# Designing a minibinder for a bacterial protein

The target is a predicted transcriptional regulator from bacteria, or possibly one domain of it.

Target sequence: MDLKTPSDLLRGHTDTIVLSILIKGDSYGYKIHKAIMEKAENQFELKEATLYSSYRRLEQGGYITAYWGDESQGGRRKYYRITGKGKELYRQNKEDWEFSQRILNKLLEGE

Starting binder: SMSLEELLREAAEEIKKHPPELSLAALEEAMKKFAKQAGLSVDEAMDIFLEWAEENNVDLYAQ

Co-folded model of the target and the binder:
Amino acid sequence: MDLKTPSDLLRGHTDTIVLSILIKGDSYGYKIHKAIMEKAENQFELKEATLYSSYRRLEQGGYITAYWGDESQGGRRKYYRITGKGKELYRQNKEDWEFSQRILNKLLEGE
Amino acid sequence: SMSLEELLREAAEEIKKHPPELSLAALEEAMKKFAKQAGLSVDEAMDIFLEWAEENNVDLYAQ
């Protein structure tokens, strides 16, 4: 594992990033992946397996639920929907990040 | 019998045969098969597979 890239820091926020997409509406894995890449202006990509692990972890914790889309001809997409518990987790994680950012800014300030 | 590494790579190739939009369904089916082949529960198989894929930068979407 390459531990010296900015991507390693962002990977610790994978669940929050996924929830930030789903709070805007239900979506499916590939679409979530593309939305993340688009919002990051292709400067950052979460690996496919990292995203699948996040979906599984969030679903197991009750933060998202899954349902199958109605696909008349091509197979079925697995959609995720954020729950009330998931919205609460997102707000808490975002507050924690904002606090951490303020503290780190103070500690890393200076020469 | 196949090694664990060979089973993991087989599972990854099976998933890649599907359009990316269907990759979660493909993952679920591949994990049932991998679990059976490896003598694991589906949950154990999923944990092992996703950790392996992440550590080895394995592509899971079709090109």

All structures and effects on binding are computer predictions, not measurements.

## Design 1: L22F

Q: The binder's Leu22, in a loop, rests against the target's Gly75, Arg76 and Arg77. What does phenylalanine do here?

A: The mutation is predicted to be beneficial, and this design becomes the running best. Phe22 also reaches target Gly74, while binder Glu21 gains a salt bridge to target Arg77. The flat ring probably covers this glycine-rich loop better.

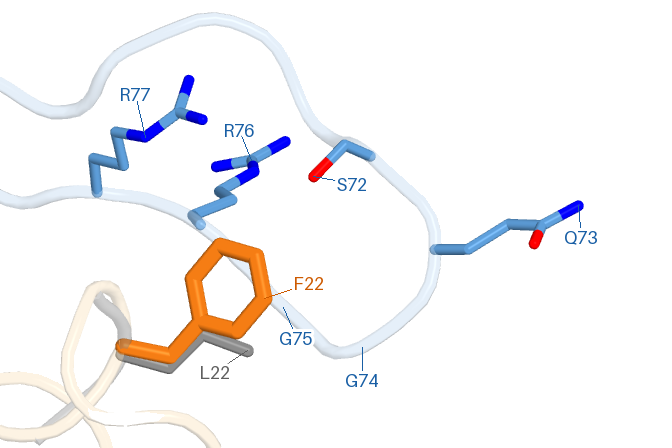
L22F beside target Gly74 to Arg77, with the old side chain gray, the new one orange and target residues blue. Dashes in these pictures mark polar contacts in a single prediction; the description keeps to bonds found in a majority of the models.

## Design 2: F22T

Q: Phe22 now lies along target Gly74 to Arg77. What if it becomes threonine?

A: The change is predicted to be strongly deleterious, so Phe22 stays. Thr22 touches only target Gly75 and seems too short to span the loop.

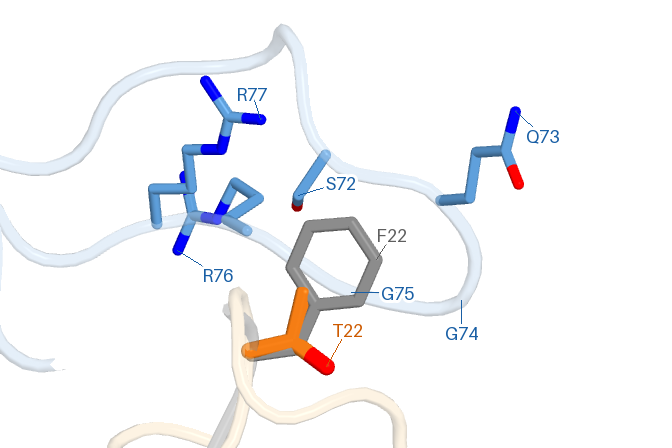
F22T beside target Gly74 to Arg77.

## Design 3: Y61H

Q: Tyr61, in the binder's tail, meets target Tyr30, His33 and Glu48. How does histidine compare?

A: It is predicted to be neutral and is not kept. His61 contacts only target Glu48, but a new hydrogen bond there may offset the lost packing.

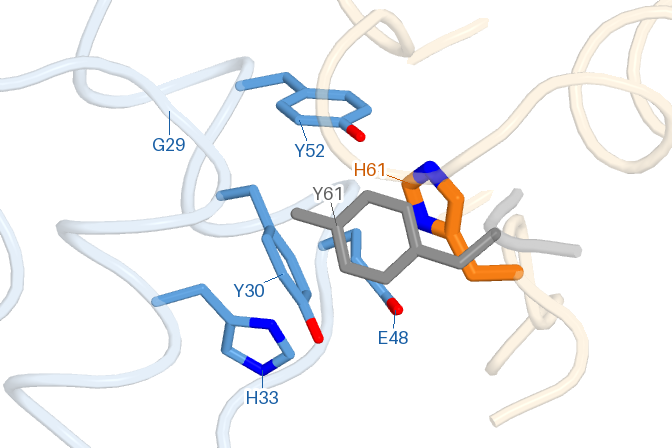
Y61H near target Tyr30, His33 and Glu48.

## Design 4: E54R

Q: Glu54, in binder helix 3, touches target Ala49 and hydrogen-bonds to Thr50 and Ser53. What does reversing its charge do?

A: The reversal is predicted to be neutral, and Glu54 stays. Arg54 touches the same residues and keeps the bond to target Ser53, suggesting that a long, polar side chain matters more than its charge.

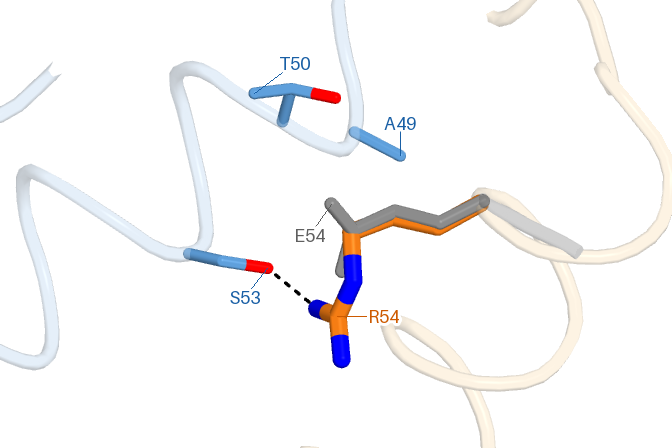
E54R near target Ala49, Thr50 and Ser53.

## Design 5: L27F+D47W

Q: Binder Leu27, in helix 2, leans on target Tyr52, and binder Asp47, in helix 3, forms a salt bridge with target Arg56. What if both become aromatic?

A: The pair is predicted to be strongly deleterious and is dropped. The binder can no longer be placed reliably on the target. Crowding or the loss of Asp47's charge could be responsible, but neither mutation is tested alone.

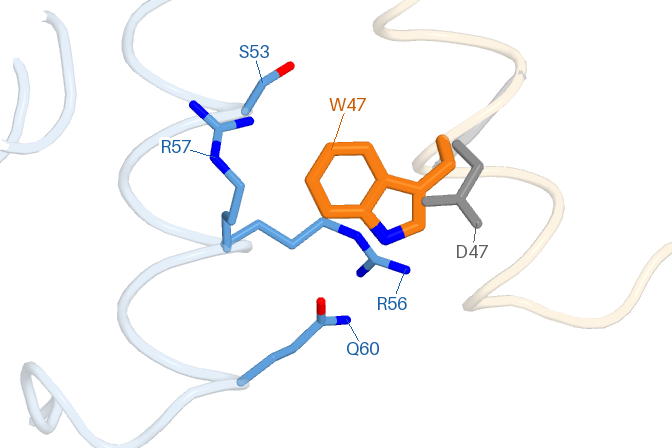
D47W overlaid on the earlier pose, near target Ser53, Arg56 and Arg57.

## Design 6: S23I

Q: Ser23, in binder helix 2, hydrogen-bonds to target Tyr52. How does isoleucine fare?

A: Ser23 stays, as isoleucine is predicted to be strongly deleterious. Ile23 touches target Tyr52, but its side chain cannot hydrogen-bond. Contacts also disappear elsewhere, so its bulk may shift the binder.

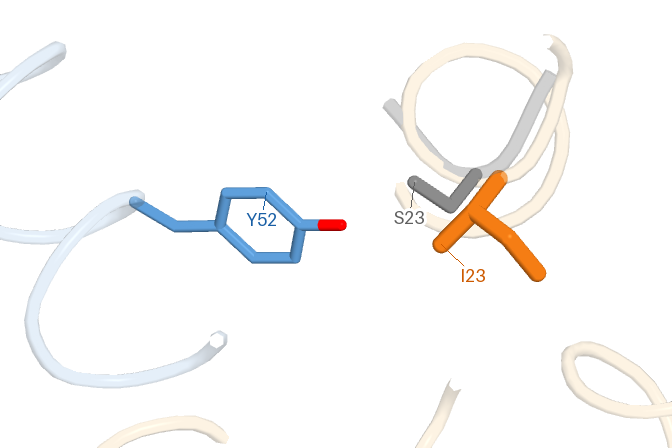
S23I beside target Tyr52.

## Design 7: D59S

Q: Asp59, in the binder's tail, sits near the similarly charged target Glu48. What does serine change?

A: This mutation is predicted to be beneficial and joins L22F in the running best. Ser59 hardly contacts target Glu48, so the gain probably comes from relieving repulsion.

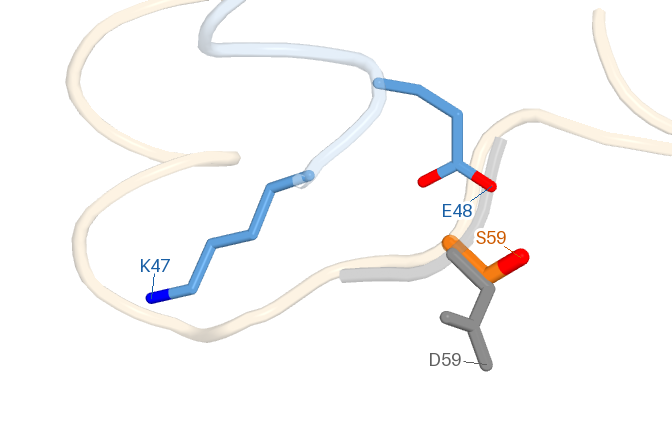
D59S near target Lys47 and Glu48.

## Design 8: L27E+L50A

Q: Binder Leu27 touches target Tyr52, while binder Leu50, in helix 3, touches target Ala49 and Tyr52. What happens with glutamate and alanine in their places?

A: Together they are predicted to be strongly deleterious, and both leucines stay. No dependable binding arrangement emerges. The pair plausibly strips hydrophobic cover from target Tyr52, though each mutation's share is unknown.

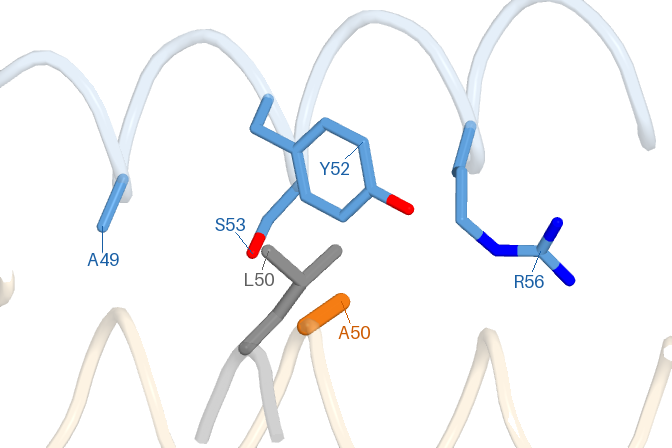
L50A near target Ala49, Tyr52 and Ser53.

## Design 9: S23A

Q: What if binder Ser23, hydrogen-bonded to target Tyr52, becomes alanine?

A: Alanine is predicted to be deleterious and is not kept. Ala23 only grazes target Tyr52. Since it adds no bulk, the missing hydrogen bond is the likely cost, and isoleucine's larger penalty may reflect crowding as well.

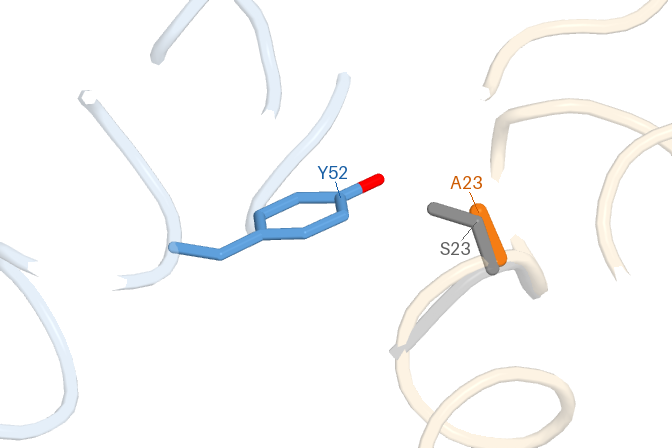
S23A beside target Tyr52.

## Design 10: K16R

Q: Lys16, in binder helix 1, has no lasting contact with the target. What does arginine do?

A: The swap is predicted to be neutral, leaving the running best unchanged. Arg16 keeps the charge and likewise finds no steady partner, which probably explains the result.

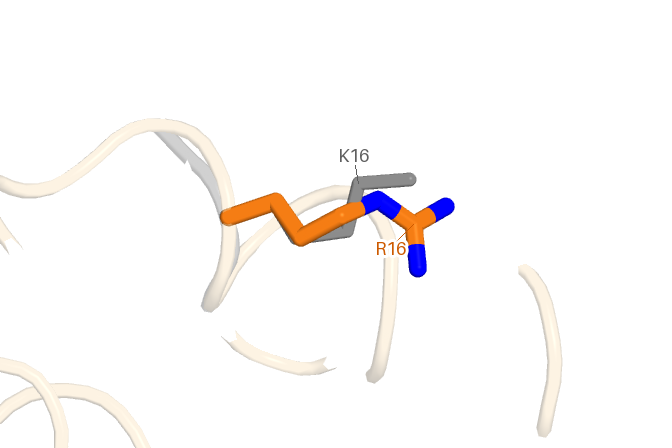
K16R, with no target residue close enough to draw.

## Design 11: F22L+E54I

Q: Binder Phe22 covers target Gly74 to Arg77, and binder Glu54 hydrogen-bonds to target Thr50. How do leucine and isoleucine fare in their places?

A: The combination is predicted to be strongly deleterious and is discarded. The binder's placement becomes uncertain. F22L undoes an earlier gain and E54I removes a polar group, so either could contribute.

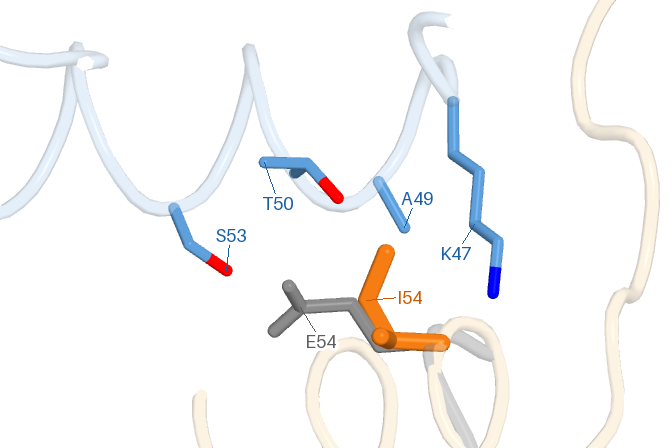
E54I overlaid on the earlier pose, near target Lys47, Thr50 and Ser53.

## Design 12: E54I

Q: What if only binder Glu54, the partner of target Thr50, becomes isoleucine?

A: Alone, E54I is still predicted to be strongly deleterious, so Glu54 stays. The binder again lacks a reliable placement, even with Phe22 present. Because arginine is tolerated, this position appears to need reach and hydrogen bonding.

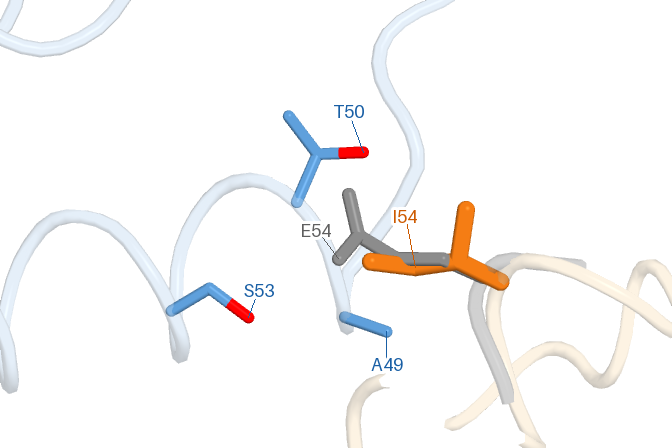
E54I overlaid on the earlier pose, near target Ala49, Thr50 and Ser53.

## Design 13: M46Y+Y61E

Q: Binder Met46, in helix 3, lies against target Arg56. Binder Tyr61 touches target Tyr30 and Glu48 and hydrogen-bonds to His33. What do tyrosine and glutamate do in their places?

A: The pair is predicted to be beneficial, and both enter the running best. Tyr46 still lies against target Arg56. Glu61 hydrogen-bonds to target His33 and Tyr52 and makes a backbone hydrogen bond with Glu48, despite their like charges. Meanwhile, binder Leu27 and Glu28 lose contacts. The added hydrogen bonds or a ring beside arginine may explain the gain, but their effects cannot be separated.

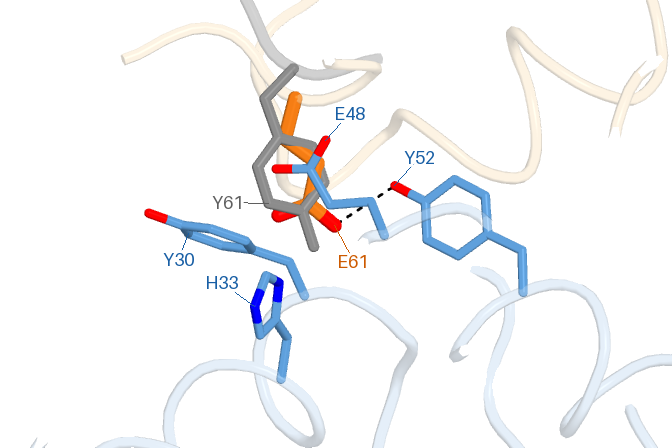
Y61E among target Tyr30, His33, Glu48 and Tyr52.

## Design 14: L24Q

Q: Leu24, in binder helix 2, nestles among target Tyr52, Tyr55, Lys78 and Tyr80. How does glutamine compare?

A: Glutamine is predicted to be strongly deleterious and is rejected. Gln24 hydrogen-bonds to target Tyr80 but loses touch with Tyr55. This largely aromatic pocket seems to prefer a hydrophobic occupant.

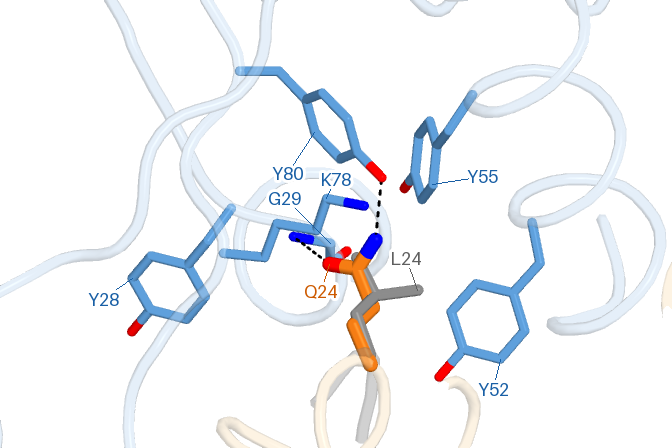
L24Q among target Tyr52, Tyr55, Lys78 and Tyr80.

## Design 15: E28V

Q: Glu28, in binder helix 2, now only brushes target Trp68 and Lys78. What does valine do?

A: Glu28 stays, because valine is predicted to be strongly deleterious. The binder has no clear placement, which such faint contacts do not explain. Valine's poor fit to helices, or lost attraction to target Lys78, might contribute.

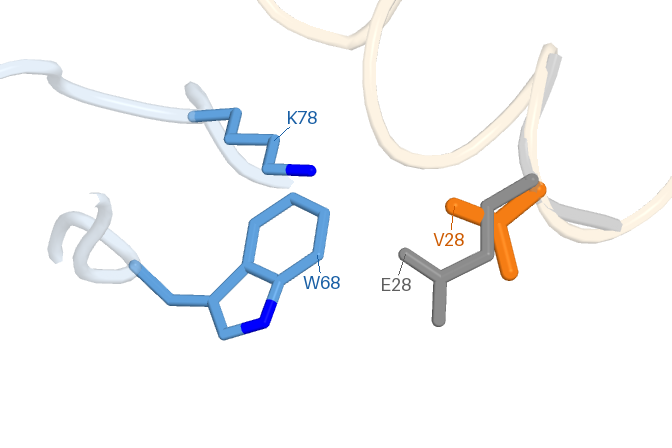
E28V overlaid on the earlier pose, near target Trp68 and Lys78.

## Design 16: L60H

Q: Leu60, in the binder's tail, rests on target Ala49 and Tyr52 and has a backbone hydrogen bond with Glu48. What if it becomes histidine?

A: That mutation is predicted to be strongly deleterious and is dropped. His60 keeps the backbone bond but loses the packing, suggesting that this patch needs a nonpolar side chain.

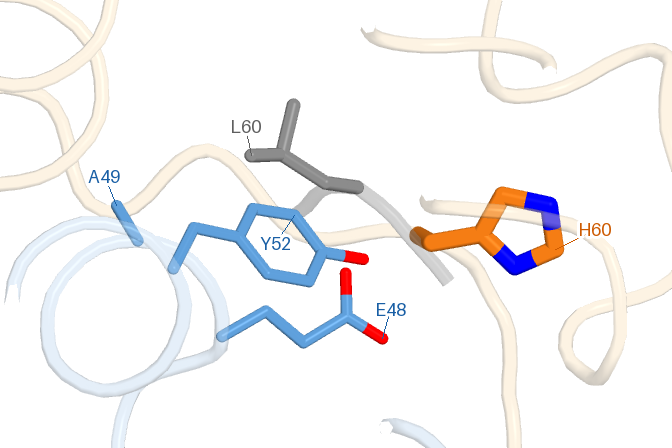
L60H near target Glu48, Ala49 and Tyr52.

## Design 17: S59T

Q: Binder Ser59 makes only glancing contact with target Glu48. How does threonine fare?

A: It is predicted to be neutral, and Ser59 remains. Thr59 also scarcely meets target Glu48, consistent with the absence of negative charge being what counts.

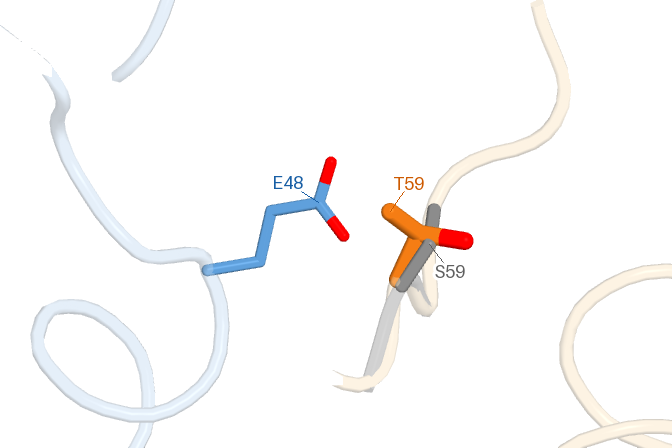
S59T beside target Glu48.

## Design 18: F22M+A53T

Q: Binder Phe22 spans target Gly74 to Arg77, while binder Ala53, in helix 3, just grazes target Ala49. What do methionine and threonine do in their places?

A: Jointly they are predicted to be strongly deleterious, and neither is kept. Met22 touches only target Gly75, and Thr53 still hardly meets target Ala49. Lost loop coverage is a plausible cause, though A53T may contribute.

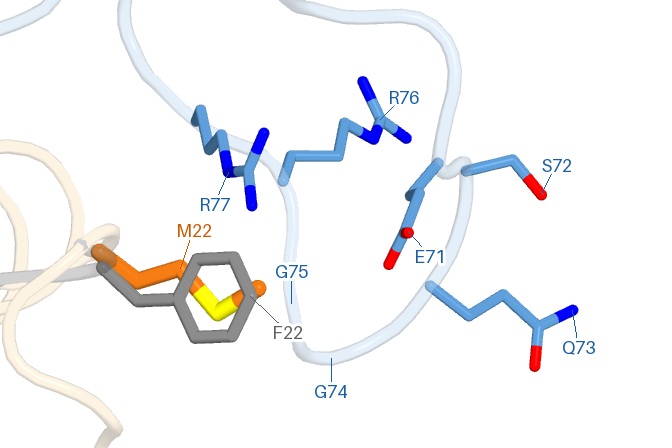
F22M beside target Gly74 to Arg77.

## The best design

Design 13, carrying L22F+M46Y+D59S+Y61E, is the best overall. Together, its mutations are predicted to be strongly beneficial relative to the start, and its interface is modelled with confidence.

Final binder: SMSLEELLREAAEEIKKHPPEFSLAALEEAMKKFAKQAGLSVDEAYDIFLEWAEENNVSLEAQ

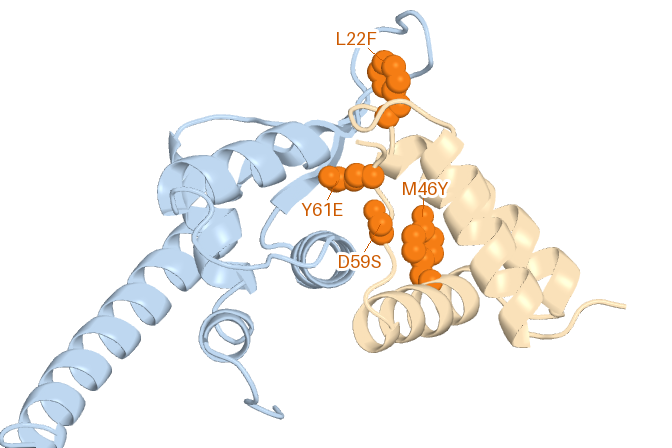
The final complex, with the target pale blue, the binder pale orange and the mutated side chains as orange spheres.

## What this target wants

The predictions favor an aromatic ring at binder position 22, covering target Gly74 to Arg77. Around target Tyr52, they favor leucines at binder positions 24 and 60 and a small hydrogen-bonding serine at 23. Binder Leu27 and Leu50 may help too, but are changed only in double mutations.

At binder position 54, near target Thr50, the predictions favor a long polar side chain of either charge. At 59, near target Glu48, they favor a small uncharged one. Binder Tyr46 and Glu61 are favored as a pair, and binder Asp43 and Asp47 supply modelled salt bridges to target Arg56.

In the binder, the predictions argue against shrinking residue 22, removing the hydroxyl at 23, making 24 or 60 polar, keeping aspartate at 59, or placing valine at 28 or isoleucine at 54.